# Single mutations in a minibinder against molybdopterin-guanine dinucleotide biosynthesis protein B

The starting design was an 86-residue helical minibinder that lay against molybdopterin-guanine dinucleotide biosynthesis protein B from Desulfobacterales.

Target sequence: MQTIVQIIGQPGSGKTTLVAELVRHFTEKGLCVGTLKHSSHAYELDKPGKDSHLHRQAGACPAAMVNAKMAALYFPASDLTRPEKLIQTYYCHADLVFIEGWISGPYPKIEIWRQRVGKAPLFTHVEKVCALVCDRVPADTGKPCPPIFALDDIPDIAGFIHS

Starting design: SIKMVHGQIKNLLDDIIEFLYEEDAAIGAELHKLSKKWEASGDDKAMVDALKAHYEKHKDKVSDEAKEYHKELMELFAKKERLKNQ

This is the structural model for those sequences.
């Protein structure tokens, strides 16, 4: 059974670093790990001037670039490009999937939070936050705090995800 | 089609909600609740009224980017309504 976990946090909290460290940890243990990043900014994902971008501007749907090492596939946004559909379609071999962001998404969430970000943790407003990875215990908000892990405690965080 | 525009609204709501959570989590949480209510009810008129009220409540506190998202969302709901009336 595939495990899907979202990694959320305010900008500057260290989401990408935590995702990368968790991917490394599980990959070193022999698991197939997929990732997906949701961005709230509606900008072009491929670089202007690339062949795929020119093809898309001309009306191609989809457009792809392929070489001996990898492939990239660009779709216009649709129901087929929603994160859950992409995972269903392309991640069938992944044991674990980490979604970076997508706060409105339906999966269990781990929040990374740093005091210096200057904002309260998201778990005070966001449902399904099952763990908080942080540099300091947050101030009491009157809401139950999920289990806490230190920023560098990757083995314990990983054990919490895959137990 | 109506189905296509509905999907565009859902995608845009996910983007706006994420953006607002990052800008002001309380404002984002309010919109997130409205989105869940709309998905459950399917009541576009109630959602449009709620979106207008949410925007009026917060417009002096949100960024220009948030305001552009609001405009785009209202345009999609208007497009959906036009298609229903054809």
């Amino acid at each position: 059974m595939q495990t899907i976990v979202q990694i959320i946090g305010q900008p500057g909290s260290g989401k990408t670093t935590l995702v990368a460290e968790l991917v490394r940890h599980f990959t070193e243990k022999g698991l197939c790990v997929g990732t997906l990043k949701h961005s709230s900014h509606a900008y072009e994902l491929d670089k202007p001037g690339k062949d795929s971008h020119l093809h898309r501007q001309a009306g191609a749907c989809p457009a792809a670039m392929v070489n001996a090492k990898m492939a990239a596939l660009y779709f216009p946004a649709s129901d087929l490009t929603r994160p859950e559909k992409l995972i269903q379609t392309y991640y069938c071999h992944a044991d674990l999937v980490f979604i970076e962001g997508w706060i409105s998404g339906p999966y269990p969430k781990i929040e990374i939070w740093r005091q210096r970000v200057g904002k309260a943790p998201l778990f005070t407003h966001v449902e399904k936050v099952c763990a908080l990875v942080c540099d300091r215990v947050p101030a009491d908000t009157g809401k139950p705090c999920p289990p806490i892990f230190a920023l560098d405690d990757i083995p314990d965080i990983a054990g919490f995800i895959h137990s | 089609s109506i189905k296509m525009v509905h999907g565009q609204i859902k995608n845009l709501l996910d983007d706006i909600i994420e953006f607002l959570y990052e800008e002001d989590a309380a404002i984002g949480a309010e919109l997130h609740k409205l989105s869940k209510k709309w998905e459950a009810s399917g009541d576009d008129k109630a959602m449009v009224d709620a979106l207008k009220a949410h925007y009026e409540k917060h417009k002096d506190k949100v960024s220009d980017e948030a305001k552009e998202y609001h405009k785009e969302l209202m345009e999609l709901f208007a497009k959906k309504e036009r298609l229903k009336n054809q």

Binder helix 1 ran across the target's His38 and the loops carrying Ser40, Arg82 and Trp102 to Ser104. Helix 2 rested near target His125 and Glu127, while helix 4 reached the Ser40 loop. All structures and outcomes described here were computed, and none was tested experimentally. Each variant carried one mutation and was compared with its parent, the best design up to that point.

## A25Q

Binder Ala25, which rested against target His125, became glutamine. Predicted binding was essentially unchanged, and the parent was kept. The glutamine reached target Leu122 and hydrogen-bonded to the Ala120 backbone, without evident benefit.

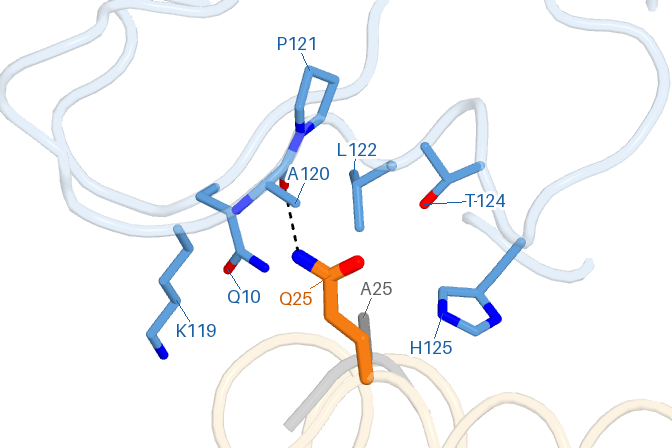
A25Q is shown with the old side chain in gray, the new in orange, and target residues including Ala120, Leu122 and His125 in blue. Each close-up shows one of several predicted models, with close polar atoms joined by dashes; a bond that most other predictions lack is treated as absent in the text.

## Y21L

Leucine replaced binder Tyr21, which lay against target Ile103 and Val126 and hydrogen-bonded through its backbone to target Gln10. The calculation strongly disfavored this variant. The binder could no longer be placed reliably, perhaps because a branched side chain fitted poorly where the flat ring had been.

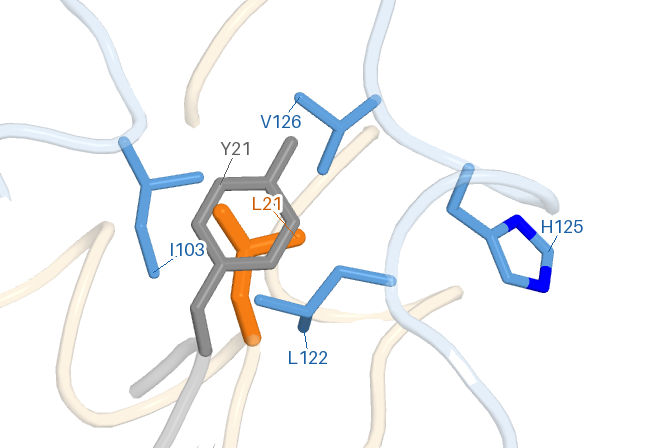
Y21L is shown beside target Ile103, Leu122, His125 and Val126.

## K10Q

Binder Lys10, positioned close to target Arg82, was changed to glutamine. The mutation was predicted to improve binding and was carried forward. The glutamine lay against Arg82 and hydrogen-bonded to it through its own backbone, while binder Lys3 gained contact with target Asp79. Removing repulsion between positive charges was the likely benefit.

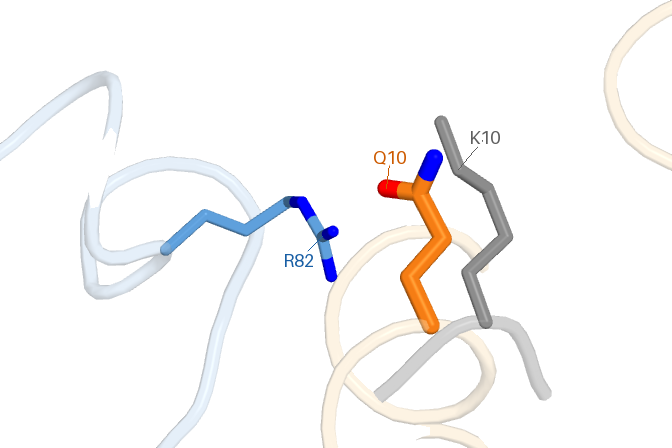
K10Q is shown next to target Arg82.

## E18D

Binder Glu18, which touched target Ile103 and hydrogen-bonded to His38 and the Trp102 backbone, was shortened to aspartate. The calculation had no clear preference, so glutamate stayed. Aspartate bonded to target His38, Ser104 and the backbone from Trp102 to Ser104, suggesting that either carboxylate could satisfy this loop.

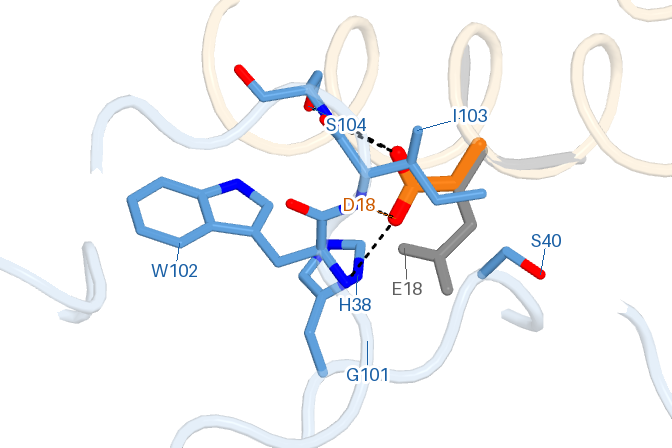
E18D is shown with target His38 and the Gly101 to Ser104 loop.

## F19L

Leucine was substituted for binder Phe19, which leaned on target His41. The modelled interface improved, and this variant became the parent. Leucine only grazed target Ser40 and His41, but binder Glu18 gained contact with target Gly101, and binder Glu23 and Tyr69 formed hydrogen bonds with target Lys119 and Ala42, respectively. The smaller side chain may have let the binder settle more closely.

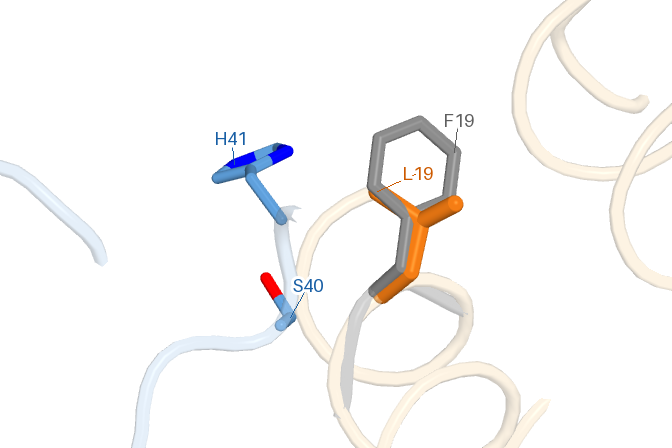
F19L is shown near target Ser40 and His41.

## A26K

Binder Ala26, in marginal contact with target His125, became lysine. The variant was a comparable predicted binder and was not adopted. Lysine likewise only brushed His125, and the contacts just gained by binder Glu18 and Glu23 disappeared at no apparent cost.

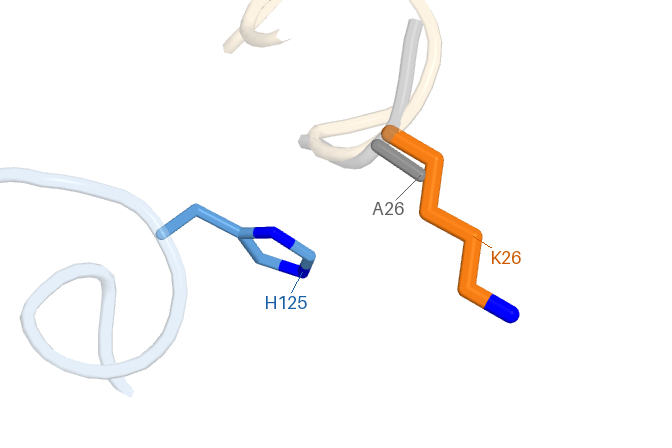
A26K is shown beside target His125.

## Y21A

Binder Tyr21, now resting against target Ile103, Leu122 and Val126, was cut back to alanine. This was predicted to weaken binding. The backbone hydrogen bond to target Gln10 survived, but the hydrophobic contacts vanished, which probably accounted for the loss. The contacts did not explain why alanine did less harm than leucine had in an earlier parent.

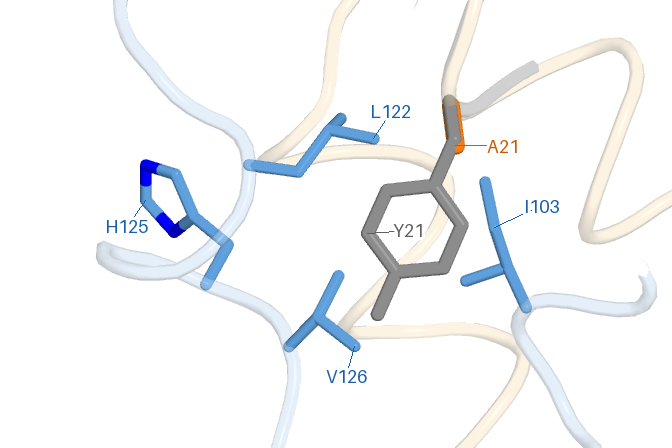
Y21A is shown with target Ile103, Leu122, His125 and Val126.

## E18F

Phenylalanine replaced binder Glu18, which touched target Ser40 and Gly101 and hydrogen-bonded to His38 and the backbone of Trp102 and Ile103. The result was a far poorer predicted binder. No dependable binding geometry emerged. A bulky ring presumably could neither fit this polar site nor accept the hydrogen bonds available to either acid.

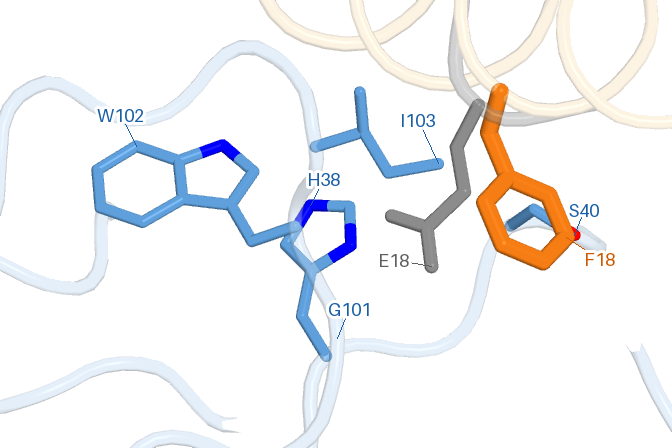
E18F is shown among target His38, Ser40, Gly101, Trp102 and Ile103.

## E65T

In helix 4, binder Glu65 touched and hydrogen-bonded to target His41. Its mutation to threonine left predicted binding about the same, and the parent was retained. Threonine made no consistent target contact, so the original interaction appeared dispensable.

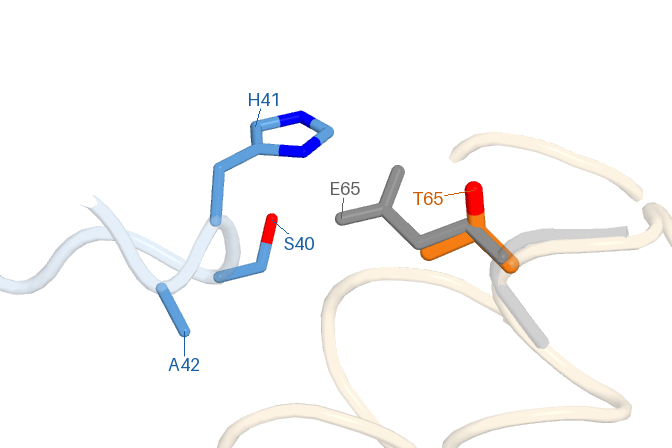
E65T is shown near target Ser40, His41 and Ala42.

## N11Y

Binder Asn11, hydrogen-bonded to target Arg82 and the Ser78 backbone, became tyrosine. The modelled interface deteriorated sharply. Tyrosine lay against target Ala77 and Arg82 and bonded to the Thr81 backbone, while binder Asp15 and Glu18 lost their hydrogen bonds to target His38. The large ring may have displaced helix 1.

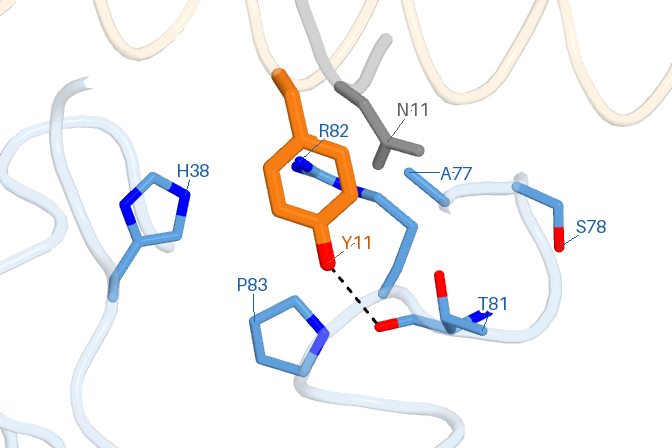
N11Y is shown with target His38, Ala77, Ser78, Thr81 and Arg82.

## D14S

Serine replaced binder Asp14, which formed a salt bridge with target Arg82 and hydrogen bonds with Trp102 and Ser104. The mutation was predicted to impair binding severely. Serine kept only the Trp102 bond, and binder Asn11 also lost its hold on Arg82. The carboxylate probably served to link these target loops.

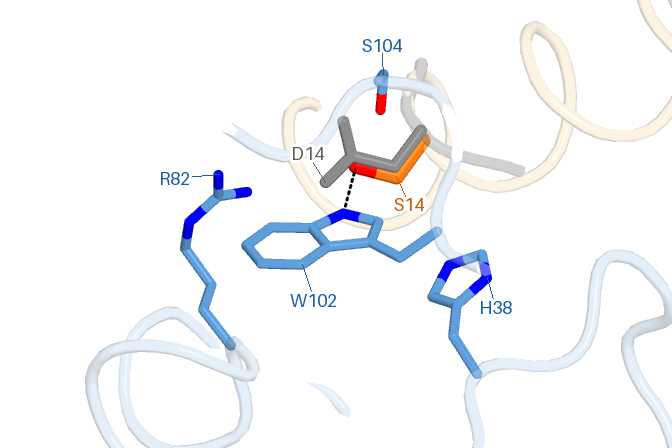
D14S is shown among target His38, Arg82, Trp102 and Ser104.

## D15T

Binder Asp15, which hydrogen-bonded to target His38 and touched Ser40, was changed to threonine. The calculation favored this variant, making it the new parent. Threonine gave up the His38 bond and lay against target Ser40 and His41. Binder Glu22 gained a hydrogen bond to Ser40, while binder Tyr69 lost its bond to the Ser40 backbone and settled against target Ala42. A small, neutral side chain may have suited this loop better.

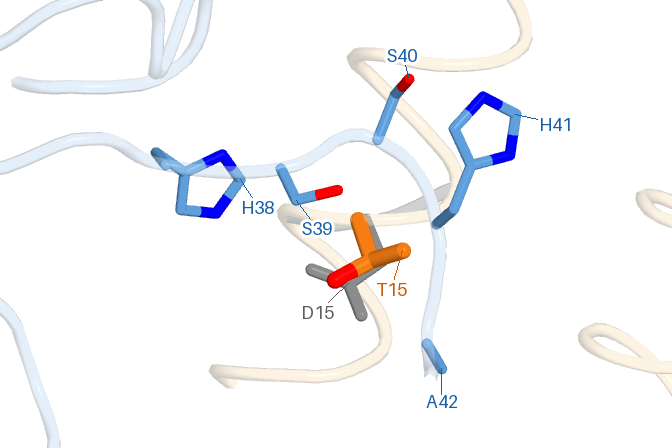
D15T is shown alongside target His38 to Ala42.

## K3H

Histidine was substituted for binder Lys3, which rested against target Asp79. The modelled interface was about as good as before, and lysine was kept. Histidine scarcely reached Asp79, suggesting that this contact contributed little, although binder Glu18 also gained contact with target Trp102.

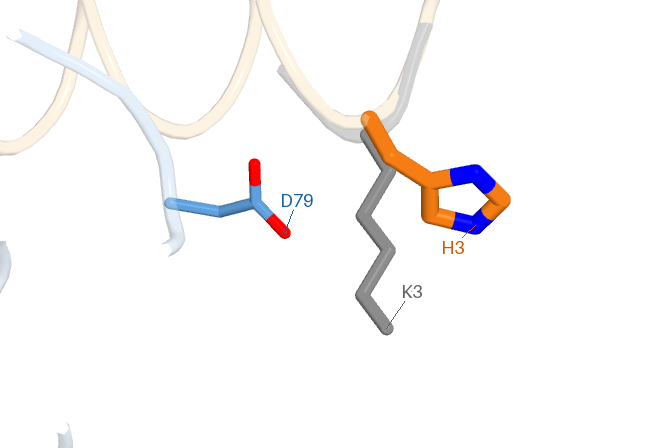
K3H is shown next to target Asp79.

## A26I

Binder Ala26, still only skimming target His125, became isoleucine. Predicted binding hardly moved, and the parent stood. Isoleucine engaged His125 no more than alanine or lysine had, consistent with a position at the margin of the interface.

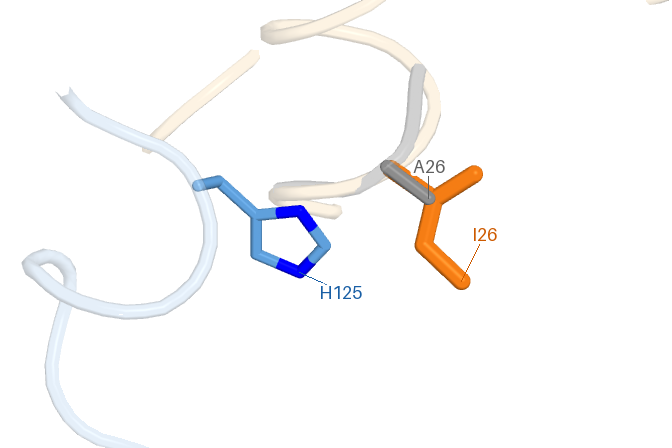
A26I is shown beside target His125.

## D14Y

Tyrosine replaced binder Asp14, which still bridged target Arg82, Trp102 and Ser104. The variant was heavily disfavored by the calculation. The ring merely lay against Ser104, and binder Gln10 and Asn11 lost their hydrogen bonds to Arg82. As with serine, removing the negative charge appeared to loosen the surrounding network.

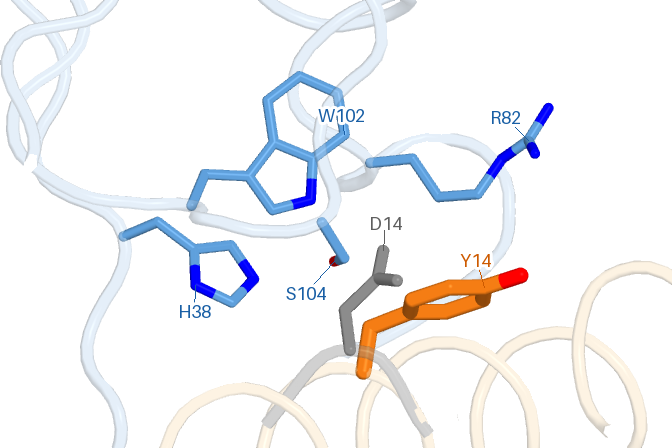
D14Y is shown with target His38, Arg82, Trp102 and Ser104.

## N11R

Binder Asn11, by now hydrogen-bonded to target Thr81, Arg82 and the Ser78 backbone, was changed to arginine. This was predicted to weaken binding greatly. Arginine touched target Ala77 and Ser78 and formed a salt bridge with Asp79, but asparagine's bonds were lost, as were contacts made by binder Lys3, Gln8 and Gln10. Like tyrosine, it was probably too large for the site.

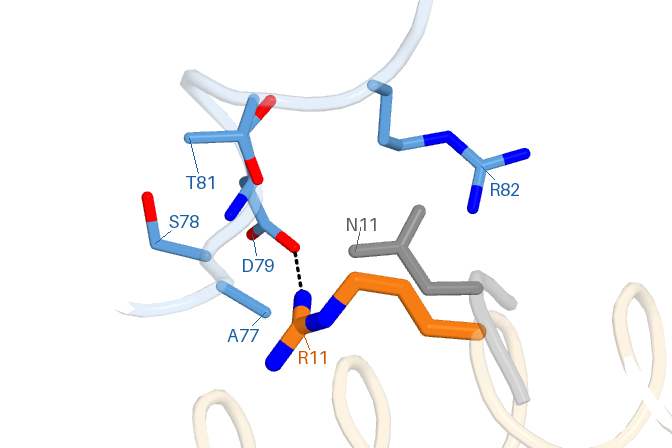
N11R is shown among target Ala77, Ser78, Asp79, Thr81 and Arg82.

## The design carrying K10Q, D15T and F19L

The best design of the series combined these mutations, all in helix 1. It was a far better predicted binder than the start, and its interface was modelled with confidence.

Final design: SIKMVHGQIQNLLDTIIELLYEEDAAIGAELHKLSKKWEASGDDKAMVDALKAHYEKHKDKVSDEAKEYHKELMELFAKKERLKNQ

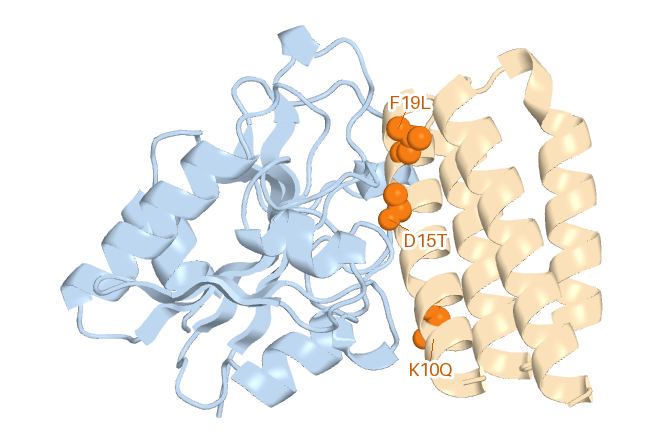
The final complex is shown with the target in pale blue, the binder in pale orange and the side chains from K10Q, D15T and F19L as orange spheres.

## What the predictions favored

Binder positions 11, 14, 18 and 21 carried the modelled interface. The predictions favored a compact hydrogen-bonding asparagine at 11, an aspartate at 14 to pair with target Arg82, either acidic residue at 18 for target His38 and the Trp102 backbone, and tyrosine at 21 to cover target Ile103, Leu122 and Val126.

Around these anchors, they preferred neutral glutamine at binder position 10, threonine at 15 and leucine over phenylalanine at 19. Positions 3, 25, 26 and 65 were indifferent to the substitutions tried. The features to avoid, by these calculations, were a positive charge at 10, bulky side chains at 11, loss of the carboxylate at 14 or 18, and aliphatic replacements for the ring at 21.